The site on AcrR, a protein from Pseudomonadota, posed a problem of fit: a binder had to cover a broad patch of aliphatic and aromatic side chains across several helices while accommodating the lysines, arginines and glutamines among them.

Target sequence: MKKNLNFVVKESITEALLRLMAKKNFDEINITAITELAGVSRISFYRNFDSKEDVLIKYMYVRAKELYKPFESQDVSVRDKLIGMFKSIEGMEDIINLLYAQNLSHIFLQYFNFVRGAKPEQENLDAYQNSIVVGVCFGALDEWIKRGRQETPEQMVDLLQNVIWGFVKE

Starting minibinder, 79 residues: SDDEALIRAFERLKRQGLADDALERAFRRFLRARRANDGDPDSRREYRRVRRRLRLYLALFIAVFGVFLSFFGDDNFLA

Here is the predicted structure of the unmutated complex.
Amino acid sequence: MKKNLNFVVKESITEALLRLMAKKNFDEINITAITELAGVSRISFYRNFDSKEDVLIKYMYVRAKELYKPFESQDVSVRDKLIGMFKSIEGMEDIINLLYAQNLSHIFLQYFNFVRGAKPEQENLDAYQNSIVVGVCFGALDEWIKRGRQETPEQMVDLLQNVIWGFVKE
Amino acid sequence: SDDEALIRAFERLKRQGLADDALERAFRRFLRARRANDGDPDSRREYRRVRRRLRLYLALFIAVFGVFLSFFGDDNFLA
């Protein structure tokens, strides 16, 4: 296995930012503080990330993909795949708790937009579809997190099925 | 026909391991109402009601759960 220099730089920047957030508010952390703690240049920072928000977004992307990997098999039922989604978010509770404690839920929304959001160059129908996907996923997860994740992933899937059925009963 | 499309959609979901208990129950209810439809206005009305509910549930099931699954990289679960 070969790790390139950019991978090591990315890990160092991410770790530095998370360590700084443990001590002070995200808005108070500048790029220089991150790069000095990480032992990298500002040029190296901007080669890898668009902003300090982007550091968190890409961290969540990598973590979520790794946590969901066991559920990607076609042998896994729809129910278990949906449970896996909530379990993957549960497995990121350290970064999620940090975001919500600092009133940074908008960065969690930016993560959804990064993964599945509309792009400016898309045809209108595709853009609307992607925006609807982001809205549904973020809405459900944001509310669950804000209420303290009181339901297990299994219970959340049951609630979603009940919501869907409630729309058809009328 | 419209019924054939609904049956094919359900069977595709079932073959892919994607049909849950609620969808299975809705599909069985649809089949019972379809068999009971003898042309009488009451049985025809009930059949249409159950069929419309199955179509709506299937569409919402696919939209909602497809949305969640596609977010994490399961883009082709209905292909």

All structures and outcomes described here were computed predictions about the interface, not measurements. The binder met the site mainly through its third helix. Each variant was built from, and compared with, the best design up to that point, called the parent sequence.

## Variant 1: F71L

F71L improved predicted binding and was carried forward. On the binder's third helix, Phe71 had lain against target Phe112, Val115, Arg116 and Cys137, whereas leucine kept to Phe112 and Val115. Neighbouring contacts shifted, with binder Phe68 trading target Val136 and Ala140 for Leu141, and binder Phe72 reaching target Ile89. The smaller side chain may have let the helix settle differently.

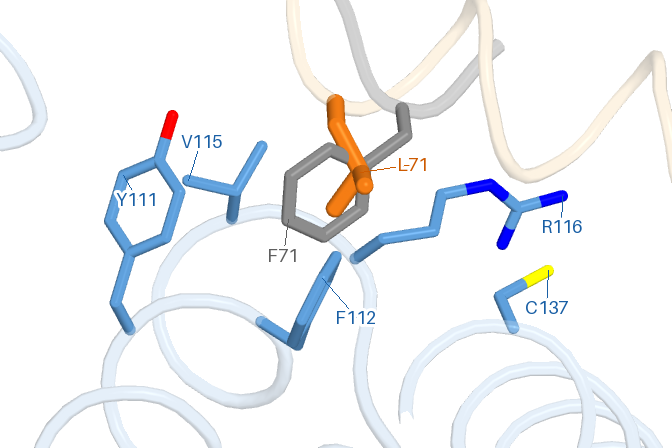
F71L, with the old side chain gray, the new one orange and target residues, including Phe112, Val115 and Arg116, blue. These views use one predicted model apiece and draw its polar contacts as dashes; some don't hold up in repeat predictions, and the text doesn't count them.

## Variant 2: L60F

With L60F, modelled engagement remained about steady, and the parent sequence stayed. Binder Leu60, also on the third helix, had touched target Ile164. Phenylalanine kept that contact and extended to target Phe167, without evident benefit.

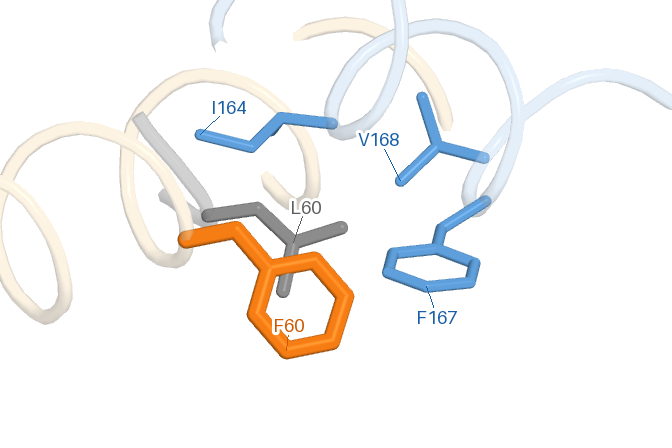
L60F beside target Ile164, Phe167 and Val168.

## Variant 3: F68L+L69W+F72Q

The interface after F68L+L69W+F72Q was predicted to be far less stable. In the parent sequence, binder Phe68 sat among target Met85, Phe86, Cys137, Leu141 and Leu160, binder Leu69 met target Lys81 and Leu82, and binder Phe72 lay by target Tyr68 and Met85. The variant could not be placed reliably. Removing both rings while adding bulk between them probably spoiled the hydrophobic fit.

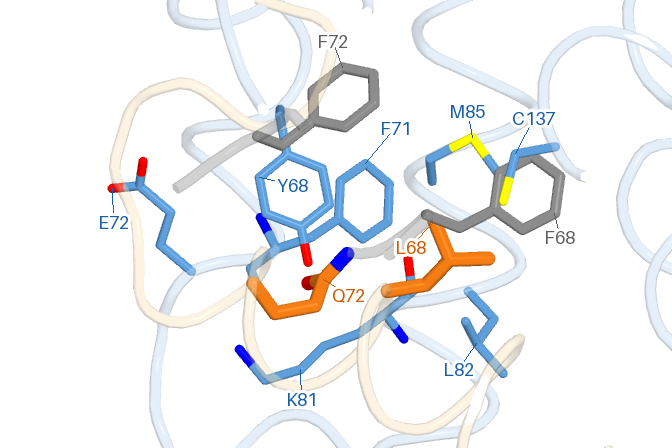
F68L and F72Q, overlaid on the parent pose, near target Tyr68, Leu82, Met85 and Cys137.

## Variant 4: L60V

L60V weakened predicted binding. Valine still touched target Ile164, while binder Ala22 lost contact with target Trp165. Since phenylalanine had been tolerated here, valine's shorter reach or lower helix propensity may have been responsible.

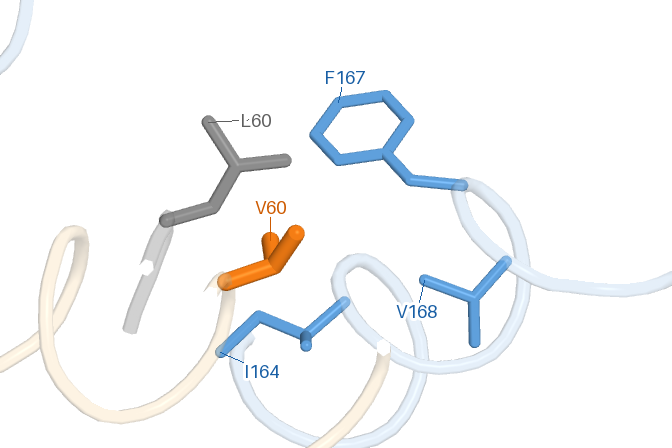
L60V beside target Ile164, Phe167 and Val168.

## Variant 5: A22N

With A22N, modelled engagement intensified, and the substitution joined the parent sequence. On the binder's second helix, asparagine rested against target Trp165 as alanine had. Binder Asp20 gained contact with target Gln161, but binder Arg53 lost its hydrogen bond to the backbone of target Val168. These mixed changes did not clearly explain the gain.

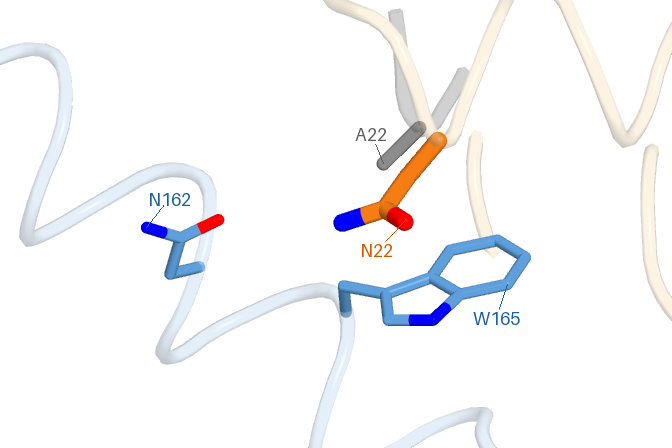
A22N beside target Asn162 and Trp165.

## Variant 6: Q16R+D20R+D74N

Q16R+D20R+D74N left the computed interface far less stable, with no dependable pose. Gln16, on the binder's first helix, had hydrogen-bonded to the target backbone at Val78 and Arg79. In the binder's loops, Asp20 had touched target Gln161, and Asp74 had formed a salt bridge with target Lys81. Each substitution made the binder more positive, perhaps unfavorably so near target Arg79 and Lys81.

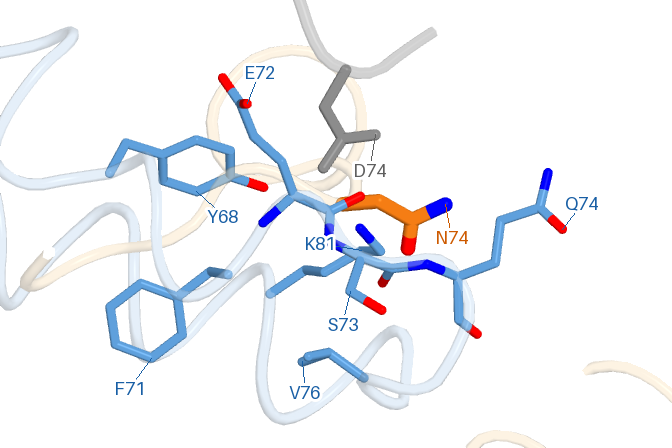
D74N, overlaid on the parent pose, near target Tyr68, Glu72 and Lys81.

## Variant 7: D74L

D74L left predicted binding essentially unchanged and was not kept. Leucine gave up the salt bridge to target Lys81 and a hydrogen bond to target Tyr68 but still leaned on both residues. Nonpolar contact may have compensated for the lost polar bonds.

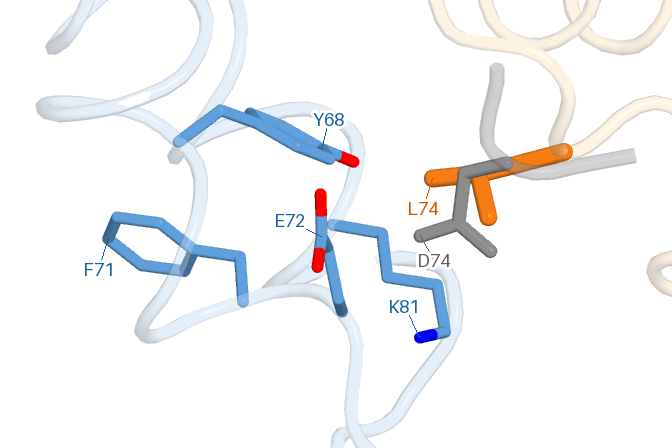
D74L beside target Tyr68 and Lys81.

## Variant 8: L69K

Modelled engagement faded with L69K. Binder Leu69 had nestled against target Lys81 and Leu82, whereas lysine only grazed target Met85. The likely costs were lost hydrophobic packing and a positive charge brought near target Lys81.

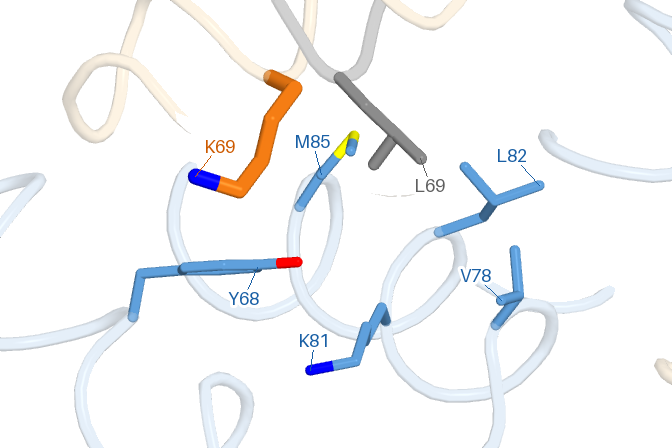
L69K near target Lys81, Leu82 and Met85.

## Variant 9: Q16A+F68I+F72Q

The interface after Q16A+F68I+F72Q was predicted to be far less stable. Binder Ala16 lacked the hydrogen bonds to target Val78 and Arg79. Binder Ile68 touched target Leu82 and Met85 but no longer reached Cys137, Ala140 or Leu160, and binder Gln72 put a polar amide against target Tyr68 and Met85. Shallower packing and lost hydrogen bonds could both have contributed.

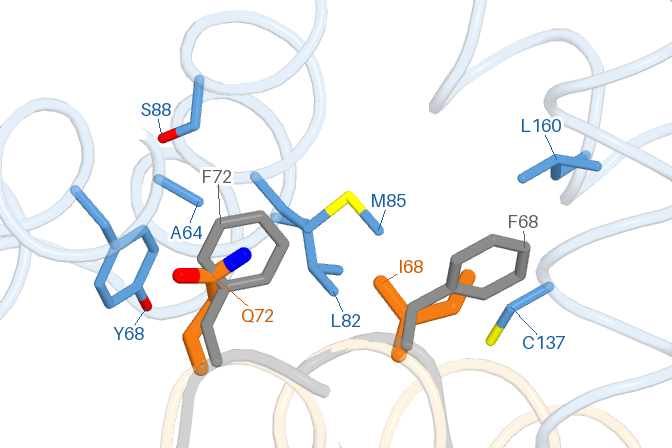
F68I and F72Q among target Tyr68, Met85, Cys137 and Leu160.

## Variant 10: Y57E+L71H+F77Y

Y57E+L71H+F77Y greatly weakened predicted binding, and the variant's placement was uncertain. Binder Tyr57, on the third helix, had covered target Ile164, Trp165 and Val168. Binder Leu71 had faced target Phe112 and its neighbours, and the binder's loop residue Phe77 had touched target Val78. All became more polar against largely nonpolar partners, a plausible cause that could not be assigned to any one substitution.

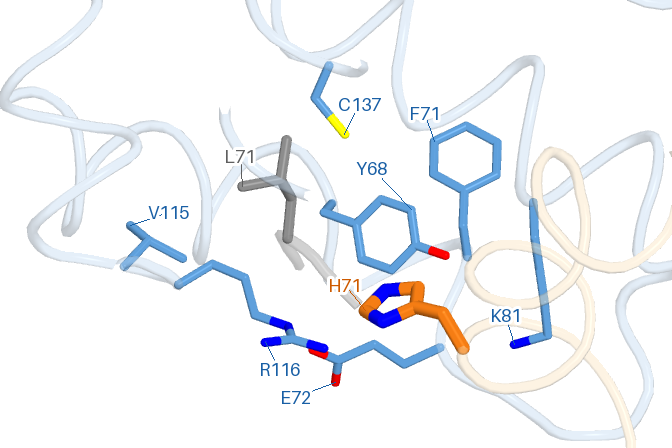
L71H, overlaid on the parent pose, with target Val115, Arg116 and Cys137.

## Variant 11: Q16R+D20T+F65V

With Q16R+D20T+F65V, modelled engagement declined. Phe65, on the binder's third helix, had spanned target Leu82, Leu160, Gln161 and Ile164, but valine reached only Leu82, probably leaving a gap. Binder Arg16 also lost the hydrogen bonds to the target backbone, while binder Thr20 maintained contact with target Gln161.

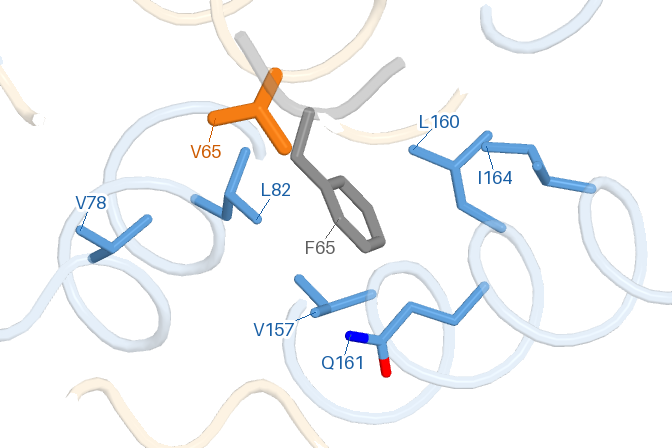
F65V among target Leu82, Leu160, Gln161 and Ile164.

## Variant 12: L18Y+R49T+L71F

The computed interface after L18Y+R49T+L71F was less stable. In a binder loop, Tyr18 lost leucine's contact with target Leu82 and its backbone hydrogen bond to target Gln161, and nearby binder Gln16 lost its hydrogen bonds. Binder position 49 made no persistent contact before or after. Restoring Phe71 reversed an earlier gain, so the loop may not have been the only cause.

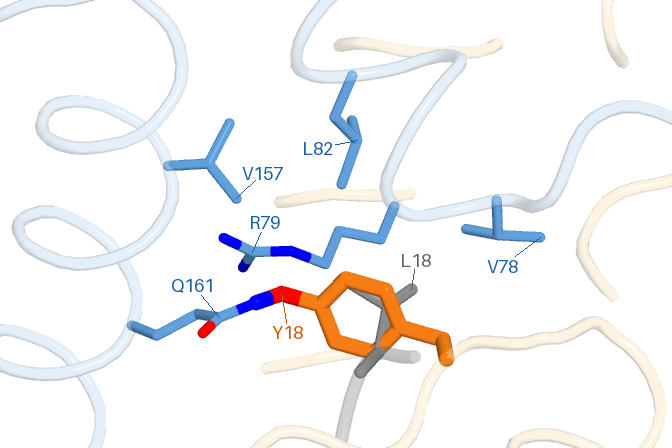
L18Y near target Val78, Arg79, Leu82 and Gln161.

## Variant 13: N22Q

Predicted binding was about the same with N22Q, and the parent sequence kept Asn22. The longer amide still lay against target Trp165. Binder Leu23 also reached that ring, and binder Tyr57 hydrogen-bonded to target Gln161, but these additions brought no clear advantage.

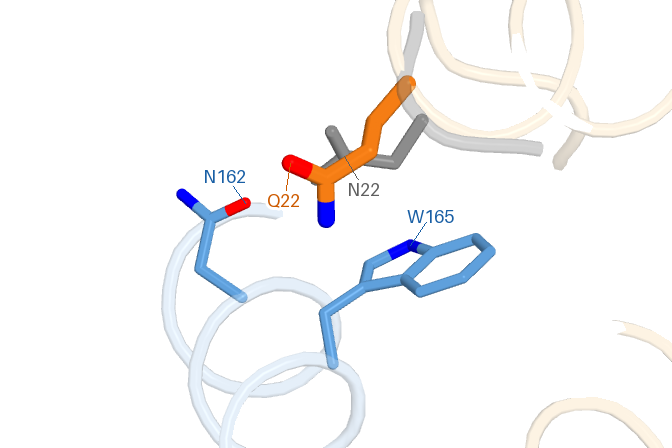
N22Q beside target Asn162 and Trp165.

## Variant 14: A26L+L58I+F61L

Modelled engagement intensified greatly with A26L+L58I+F61L, which became the parent sequence. On the binder's second helix, Leu26 offered target Trp165 more nonpolar surface than alanine had. On the third, Leu61 kept phenylalanine's contact with target Gln161 and added Ile164, while binder position 58 still had no lasting target contact. Closer packing around target Ile164 and Trp165 was a plausible explanation, though no substitution was tested alone.

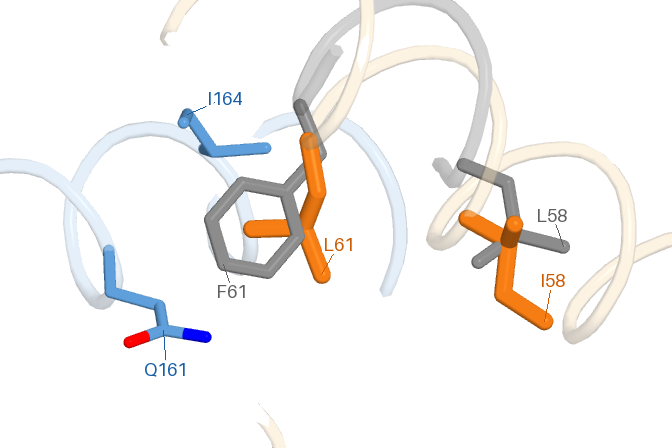
F61L and L58I with target Gln161 and Ile164.

## Variant 15: L71Q

The interface after L71Q was predicted to be about as stable as before, so binder Leu71 stayed. Glutamine preserved the contacts with target Phe112, Arg116 and Cys137 and added a hydrogen bond to the Phe112 backbone, which may have offset the cost of burying an amide.

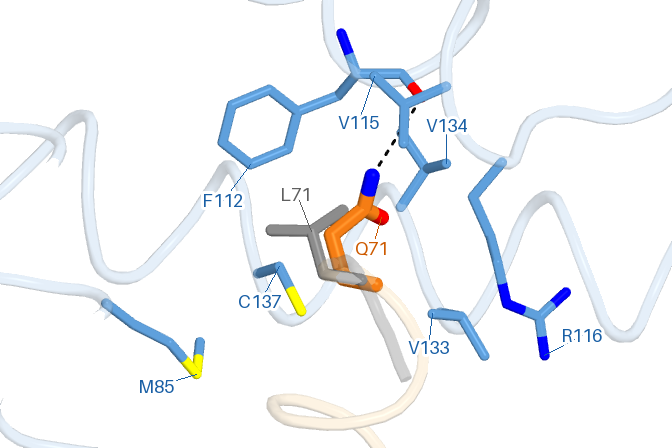
L71Q among target Phe112, Arg116 and Cys137.

## Variant 16: D74V

D74V made little difference to predicted binding and was not adopted. Like leucine at this binder loop position, valine stayed against target Tyr68 and Lys81 without the hydrogen bond or salt bridge, again suggesting that those bonds were replaceable.

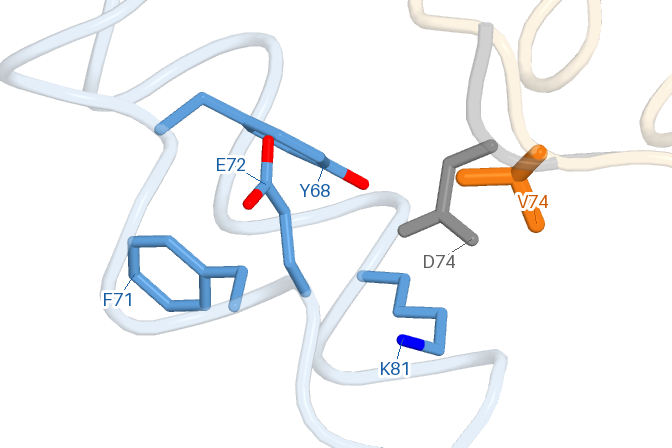
D74V beside target Tyr68 and Lys81.

## The resulting design

The best design was variant 14, which carried A22N+A26L+L58I+F61L+F71L. It had a confidently modelled interface and was predicted to bind far better than the start.

Final sequence: SDDEALIRAFERLKRQGLADDNLERLFRRFLRARRANDGDPDSRREYRRVRRRLRLYIALLIAVFGVFLSLFGDDNFLA

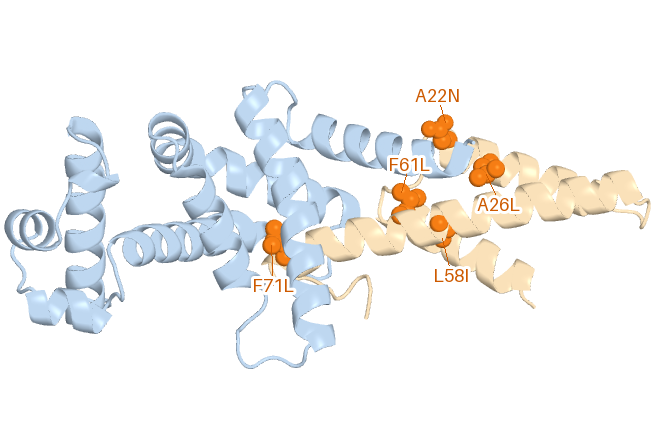
The final complex, with the target pale blue, the binder pale orange and side chains that differ from the start as orange spheres.

The predictions favored a continuous hydrophobic face on the binder's third helix. Phe65, Phe68 and Phe72 covered the target surface around Leu82, Met85, Leu160 and Tyr68, with binder Leu69 alongside. Binder Leu26, Tyr57, Leu60 and Leu61 covered the region of target Ile164 and Trp165. An amide was preferred to alanine at binder position 22, and leucine or glutamine to phenylalanine at 71, while 74 accepted aspartate, leucine or valine.

The predictions disfavored lysine at binder position 69 and valine at 60. They also argued against replacing the binder's rings at 57, 65, 68 and 72, disturbing the hydrogen bonds of its Gln16 and Leu18, or adding positive charge near target Arg79 and Lys81, although that evidence came mostly from combined substitutions.